Designing a nanobody against an Rrf2 family regulator

A methionine on one of the target's helices offers a flexible, water-avoiding side chain for a binder to close around. The target is an Rrf2 family transcriptional regulator from Gammaproteobacteria, possibly one domain of it, and the binder is a nanobody of 116 residues. However plausible they seem, all the structures and binding effects here are computed predictions, not measurements.

Target sequence: MQIAKSTDYALRVLIYAFSKQRELVTQQEIADFFDISREHLRKIVHELAKGGFLVTRRGKNGGIALARHASEINVAEVVMLFETKAALIDCDGMACVLSSNCRLRSVFNEADRSFMQTLAKYSLADIVNDSTQRLIFA

Starting nanobody: EVQLVESGGGLVQAGGSLRLFCAASGFTLSDYLVAWLRQAPGKRREWVALISTSGLPVYADSVKDRFTISRDNAKNTVSLQMNSLKPEDTAIYFCARYGGGEPALWGQGTQVTVSS

Predicted structure:
Amino acid sequence: MQIAKSTDYALRVLIYAFSKQRELVTQQEIADFFDISREHLRKIVHELAKGGFLVTRRGKNGGIALARHASEINVAEVVMLFETKAALIDCDGMACVLSSNCRLRSVFNEADRSFMQTLAKYSLADIVNDSTQRLIFA
Amino acid sequence: EVQLVESGGGLVQAGGSLRLFCAASGFTLSDYLVAWLRQAPGKRREWVALISTSGLPVYADSVKDRFTISRDNAKNTVSLQMNSLKPEDTAIYFCARYGGGEPALWGQGTQVTVSS
């Protein structure tokens, strides 16, 4: 089971911006650091800014920074913003004869709740350590 | 004009209950993720609960099993049922919506005070 690339990249962008503290960072430096296309990164930064996780500043000395303290950014909030599909299994999108009374959907909804509840234990500040910061600042 | 308005705050004894409401006007709230956050005096704002567009609730550990977030799409509201309240729950409670292709929107907040 694998989270979407957009979700993965969104978390990486936030980790990078946190590791630079309140310093503005460019999208180009993030793209270079993680080897992400500029087009894909632009879409992710746009969604994070709309969600209130980043601030963006235009111009020559512009860039991005965290909009909230890293301890106020919950991992489950970010994941839920980028994981738009509701269920781990899609009975409604399949030719499923059990869709109106689907115990399979019920079981996987329980699993999905448990997955998100585990992520909810962690803020952005909880997932960045000295190792991560040394890699970004080095 | 779009806005969120919190209500239902007040003073309650420890062990008591309150129900907060987040009412949306000017847009359909069911299209958005909705979070409750709170800010106690002298502390940073903290996340409390989140509900997805499909109704999946998620809670901070400090409120899990005591608080319940739910949607009422017919009334265009999200609510936070708060049971077994503790003095540590004293804060201004804010709702926020985000996602749906639109910028985040915050309410003004409602005060909850839990006395011992």

Numbering runs sequentially along each chain and follows no antibody scheme. The methionine is the target's M80, and at the start it is surrounded by binder L33 from the CDR1 loop and L50, S52 and L56 from CDR2. CDR3 reaches the target's K50, G51 and E77, while framework W47 lies against the target's N74, E77 and A120. All substitutions are in the binder, and each mutant is compared with the parent sequence, meaning the best design up to that point.

Q: How does the design fare with S54N and L56M, both in CDR2?

A: It ranks better and becomes the parent sequence. Binder L56 rests against the target's M80, R113 and M116, and methionine keeps these neighbors while also reaching D112. A longer, more pliable side chain plausibly suits a surface built from other long side chains. Binder S54 only grazes the target's A86, and N54 has no lasting partner.

The framework gains too: L37 and R45 settle against the target's E72, and R44 forms a hydrogen bond to the target's H69. The contacts point toward M56, but neither substitution is tried alone, so the credit stays with the pair.

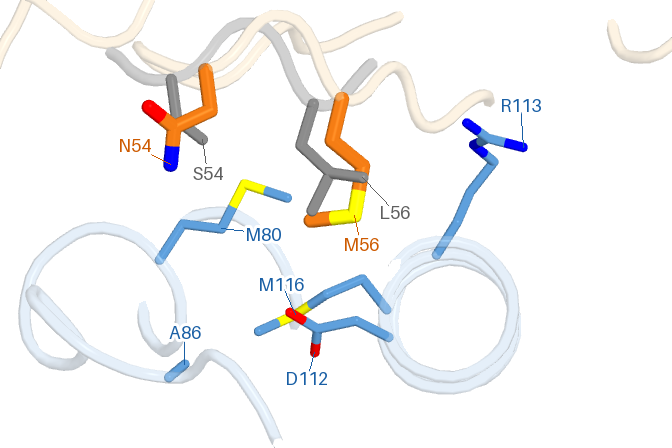
L56M and S54N with target M80, A86, D112, R113 and M116, showing old side chains in gray, new ones in orange and target residues in blue. These views use one predicted model apiece and draw its polar contacts as dashes; the discussion ignores those that don't recur across predictions.

Q: What does P103N do in CDR3?

A: This mutant ranks better, and N103 is carried forward. Proline and asparagine both make only glancing contact with the target's K50, and the other change, binder R45 approaching the similarly charged R68 of the target, is no obvious help. The contacts do not explain the gain. Removing proline's ring may let the loop sit more comfortably.

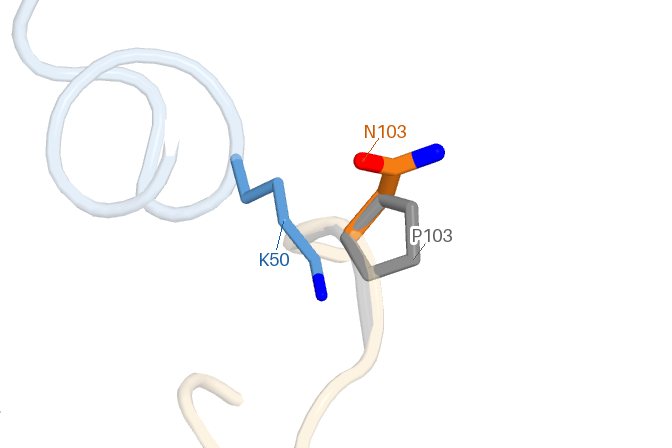
P103N beside target K50.

Q: What happens with Y59D, at the end of CDR2?

A: The mutant ranks worse, so Y59 stays. The tyrosine bonds to the target's Q117 through its backbone, and aspartate keeps that link while adding a side-chain hydrogen bond to the same residue. Elsewhere, binder L37 and R45 stop nestling against the target's E72, although R45 gains a backbone hydrogen bond to it. The extra polar bonds apparently do not make up for the looser framework fit.

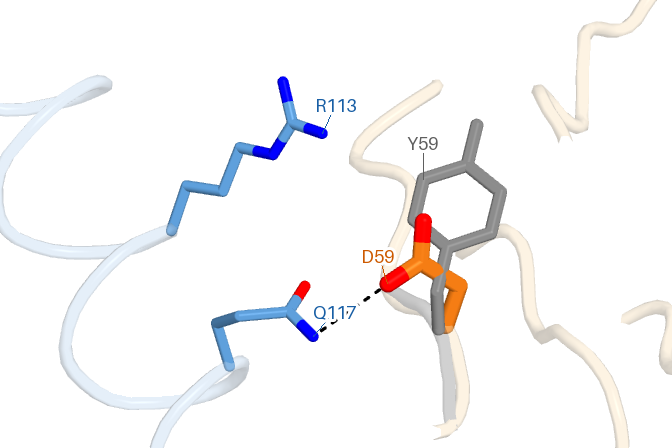
Y59D with target R113 and Q117.

Q: How does G99P, in CDR3, compare with the parent sequence?

A: It ranks far worse and is dropped. Binder G99 just brushes the target's L81, and with proline the complex can no longer be modelled with confidence. Glycine allows backbone angles that proline forbids, so the likely cost is the shape of the loop.

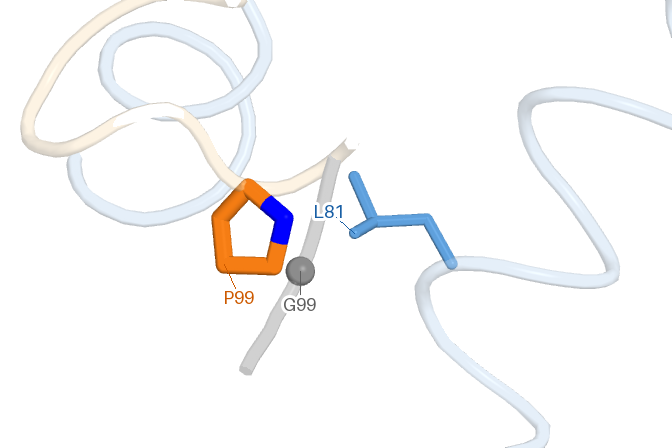
G99P near target L81, with the mutant laid onto the earlier design's pose.

Q: What comes of E102T, further along CDR3?

A: Threonine ranks far worse, and the parent sequence keeps E102. The glutamate lies at the fringe of the target's K50, and threonine is similarly marginal to K50 and G51. Binder L37 and R45 lose their close fit with the target's E72. The negative charge may help near a lysine, but no salt bridge is seen there, and the local contacts do not account for so large a drop.

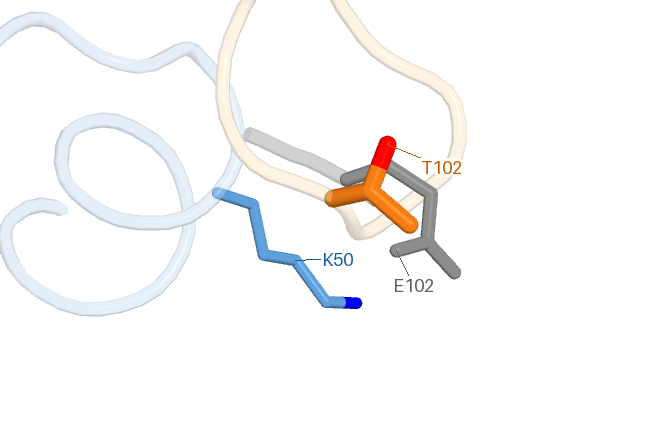
E102T near target K50, with the old binder laid onto the new pose.

Q: What if Y59E in CDR2 is combined with A104T in CDR3?

A: Together they rank far worse, and neither is kept. Binder E59 trades the backbone bond to the target's Q117 for a salt bridge with R113, to which binder P57 also gains a backbone hydrogen bond. Like alanine, T104 pairs its backbone with that of the target's K50. It adds another hydrogen bond to that backbone but gives up the snug contact with G51.

In the framework, R44 moves against the target's E72, while L37 and R45 lose their hold on it, including a salt bridge from R45. The blame cannot be divided, although this is another mutant in which an acid at position 59 accompanies a decline.

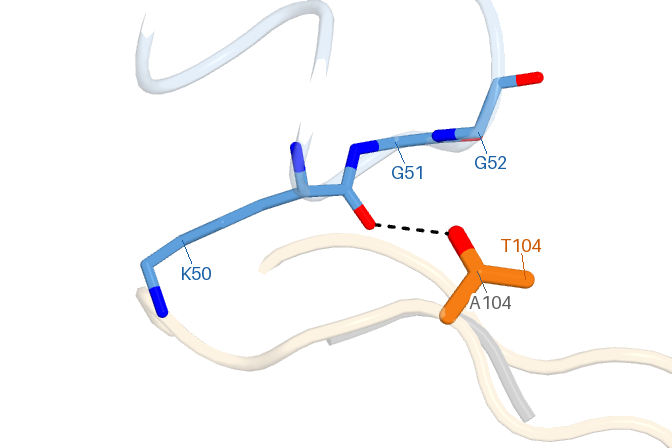
A104T with target K50, G51 and G52.

Q: Where do L50N in CDR2 and G101A in CDR3 leave the design?

A: It ranks far worse, and the parent sequence stands. Binder L50 covers the target's E77 and M80, and binder G101 makes a backbone hydrogen bond to the target's K50. The mutant has no reliable placement to inspect. Asparagine would put a polar group against methionine, and alanine could crowd or strain a turn suited to glycine, so either might be responsible.

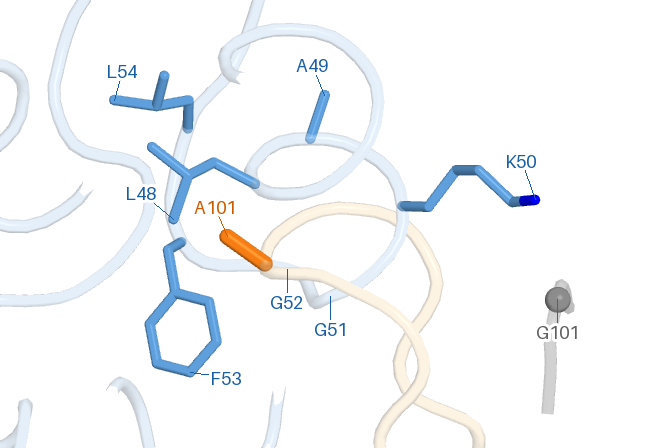
G101A near target K50, G51 and G52, with the mutant laid onto the earlier design's pose.

Q: What is the effect of N103H in CDR3?

A: The mutant ranks about the same, and N103 remains. Histidine leans more fully on the target's K50 than asparagine does, with no predicted benefit. More contact with this flexible lysine side chain seems to be worth little in itself.

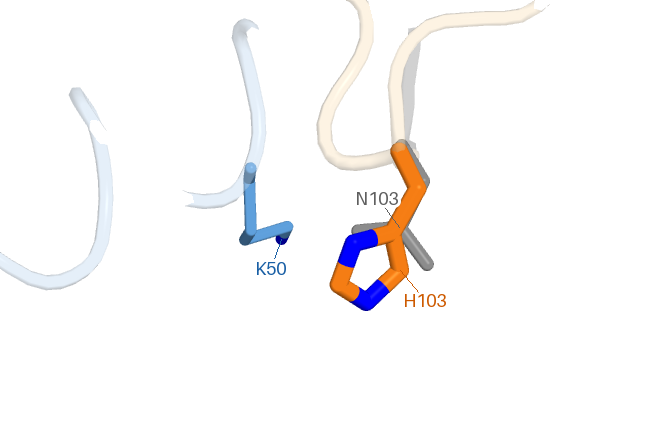
N103H beside target K50.

Q: How do L33P in CDR1 and E102D in CDR3 perform together?

A: The pair ranks far worse and is set aside. Binder L33 spans the target's M80 and L81, whereas proline touches M80 and E83. The shorter acid at position 102 skims the target's E47 instead of K50.

Binder Y98 picks up the target's L81, and N103 and W106 engage its K50, but L37 and R45 come away from its E72. Less leucine contact, a constrained CDR1 backbone or an acid near another acid could each contribute.

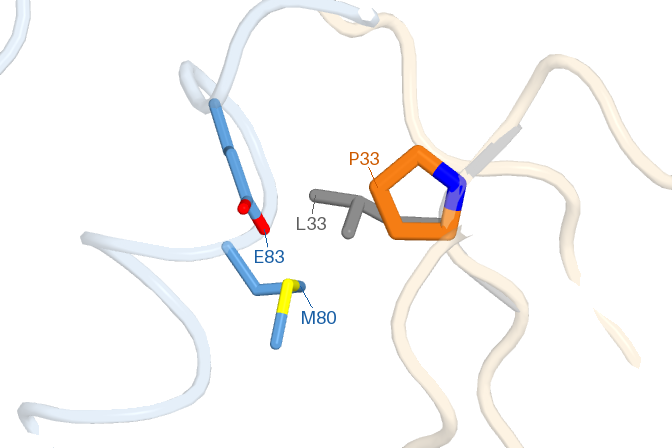
L33P with target M80 and E83, with the old binder laid onto the new pose.

Q: What follows from P57T in CDR2 with N103S in CDR3?

A: This combination ranks far worse and goes no further. Before and after, binder position 57 is only lightly in touch with the target's R113 and Q117, as is position 103 with K50. Binder V58 leaves the target's A120, and although R44 gains contact with the target's E72, L37 loses it and the R45 salt bridge breaks. Nothing at either substituted position explains these shifts.

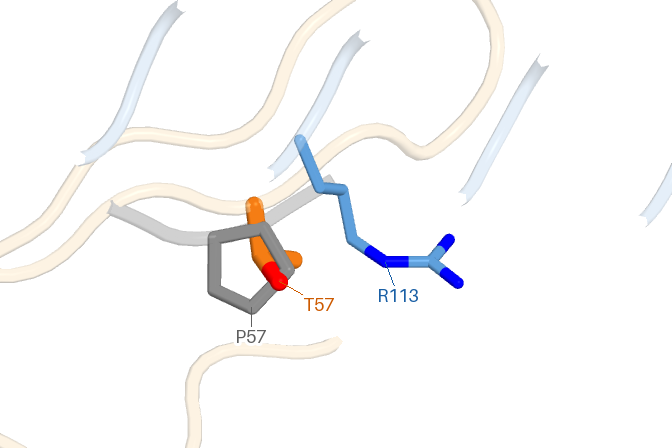
P57T near target R113.

Q: How does Y98N, in CDR3, turn out?

A: Asparagine ranks far worse, so the tyrosine stays. Binder Y98 both lies against the target's E77 and hydrogen-bonds to it, and the mutant yields no trustworthy docked structure. Asparagine can make hydrogen bonds too, but it probably lacks the reach and the broad ring that this position uses.

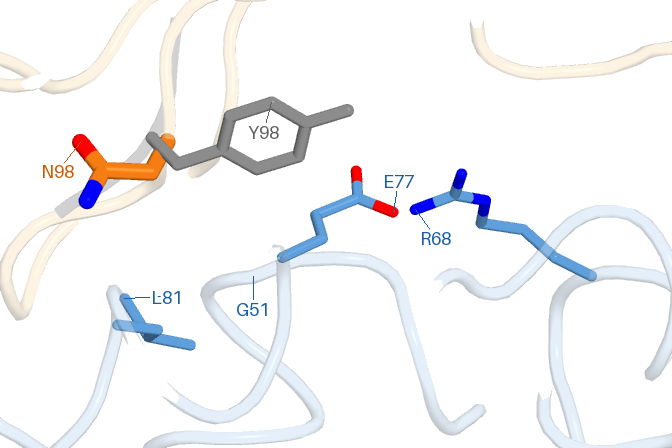
Y98N with target G51, R68, E77 and L81, with the mutant laid onto the earlier design's pose.

Q: What does P57N do in CDR2?

A: It ranks level with the parent sequence, which keeps P57. Proline skirts the target's R113 and Q117, and asparagine skirts only Q117, as befits a position at the rim. Proline is thus dispensable here, so its removal alone is unlikely to explain the result of P57T with N103S.

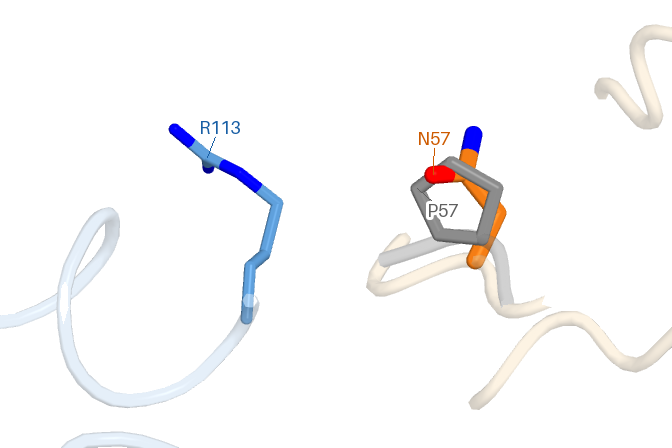
P57N near target R113.

Q: How does the design respond to A104V in CDR3?

A: Valine ranks better, and this mutant becomes the parent sequence. Binder V104 preserves the backbone pairing with the target's K50 and extends alanine's contact with G51 to G52. Glycines have no side chains, which plausibly leaves room for a slightly larger nonpolar group.

Binder Y98 adjusts as well, gaining the target's F53 and L81 and moving its hydrogen bond to the backbone of E77, while binder V58 loses touch with the target's M80. Threonine is about the size of valine but did not keep the G51 contact. Its polarity may be why, though Y59E clouds that comparison.

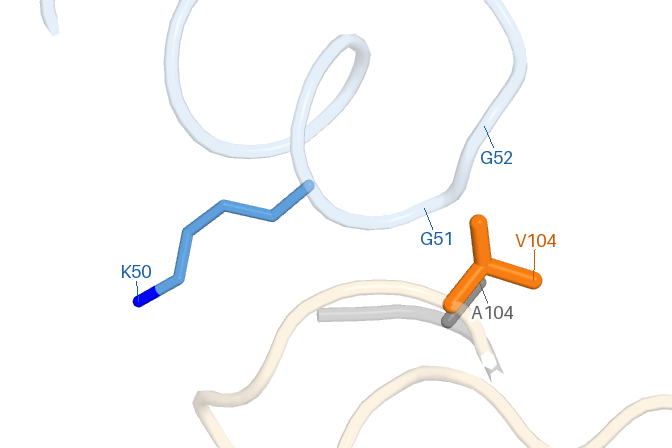
A104V with target K50, G51 and G52.

Q: What results from S52D in CDR2 together with N103S in CDR3?

A: The mutant ranks far worse, and both substitutions are discarded. Binder D52 meets the target's M80 as serine does, but brings a charge to a nonpolar surface, while S103 remains marginal to the target's K50. Binder M56 loses M80 as V58 regains it, L37 leaves the target's E72, and Y98 returns to its earlier hydrogen bond with the target's E77.

The charge is a reasonable suspect. However, both mutants containing N103S fall sharply and it is never tried alone, so the serine may be at fault.

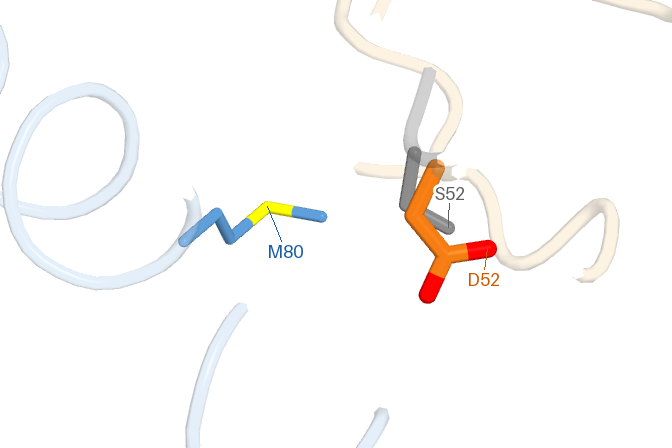
S52D beside target M80.

Q: What about Y98F in CDR3?

A: Phenylalanine ranks far worse, and Y98 is retained. In the parent sequence, the tyrosine sits among the target's G51, F53, E77 and L81 and bonds to the backbone of E77. The mutant lacks only the hydroxyl group, yet its position on the target becomes uncertain. Taken with Y98N, this suggests that the site needs both a ring and a hydrogen-bonding tip.

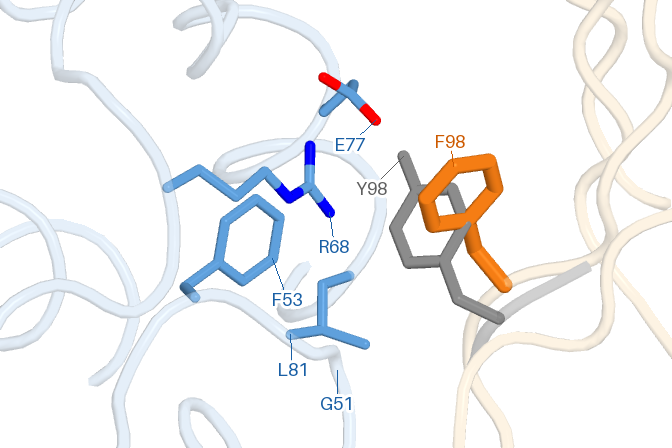
Y98F with target G51, F53, R68, E77 and L81.

Q: How do G101Y and N103K, both in CDR3, fare?

A: They rank far worse, leaving the parent sequence unchanged. Binder G101 supplies a backbone bond to the target's K50 and N103 sits close by, but no dependable binding arrangement is predicted for the mutant. Tyrosine may be too bulky for the turn, and the new lysine may repel K50. Both mutants that replace G101 fall this way, although each carries a second substitution.

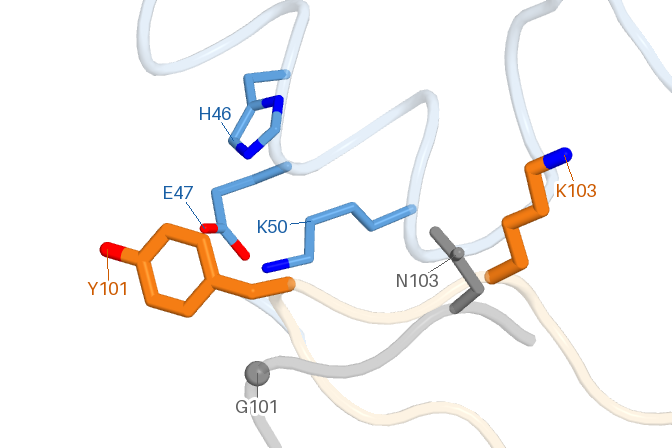
G101Y and N103K near target H46, E47 and K50, with the mutant laid onto the earlier design's pose.

The best design overall carries S54N, L56M, P103N and A104V. It ranks far better than the starting nanobody, and its interface is predicted with confidence.

Final nanobody: EVQLVESGGGLVQAGGSLRLFCAASGFTLSDYLVAWLRQAPGKRREWVALISTNGMPVYADSVKDRFTISRDNAKNTVSLQMNSLKPEDTAIYFCARYGGGENVLWGQGTQVTVSS

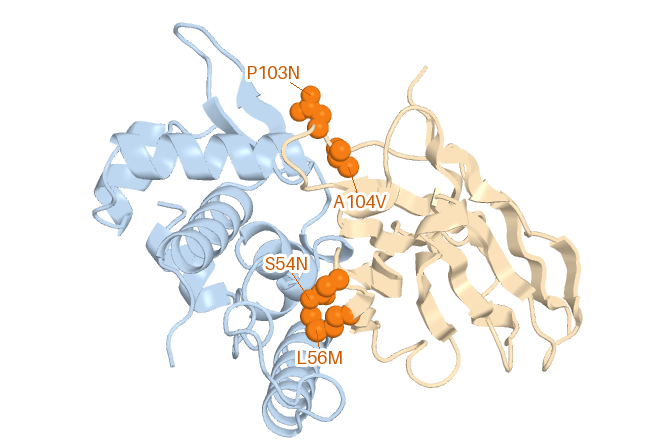
The whole final complex, with the target in pale blue, the binder in pale orange and the side chains that differ from the start as orange spheres.

The predictions favor a largely nonpolar cover for the target's M80, L81 and M116, formed by binder L33, L50, M56 and V58, with a small, uncharged S52 among them. In CDR3 they favor tyrosine at position 98, whose ring meets the target's F53 and L81 and whose hydroxyl reaches E77. They also favor valine at 104, covering the target's G51 and G52 while its backbone pairs with K50. Asparagine and histidine serve about equally at binder position 103, as do proline and asparagine at 57.

In the framework, the preferred design holds W47 against the target's N74, E77 and A120, R44 at H69, and L37 and R45 at E72. Loss of the L37 contact recurs among mutants that rank worse, even when the substitution lies far away.

The clearest things to avoid in the binder are replacing Y98, proline at 99, threonine at 102 and aspartate at 59. Paired substitutions give more tentative warnings against replacing G101, putting polar or charged groups beside the target's M80, and using proline at 33 or serine at 103. Against this target, a new hydrogen bond or salt bridge is no guarantee of better predicted binding when the fit elsewhere is lost.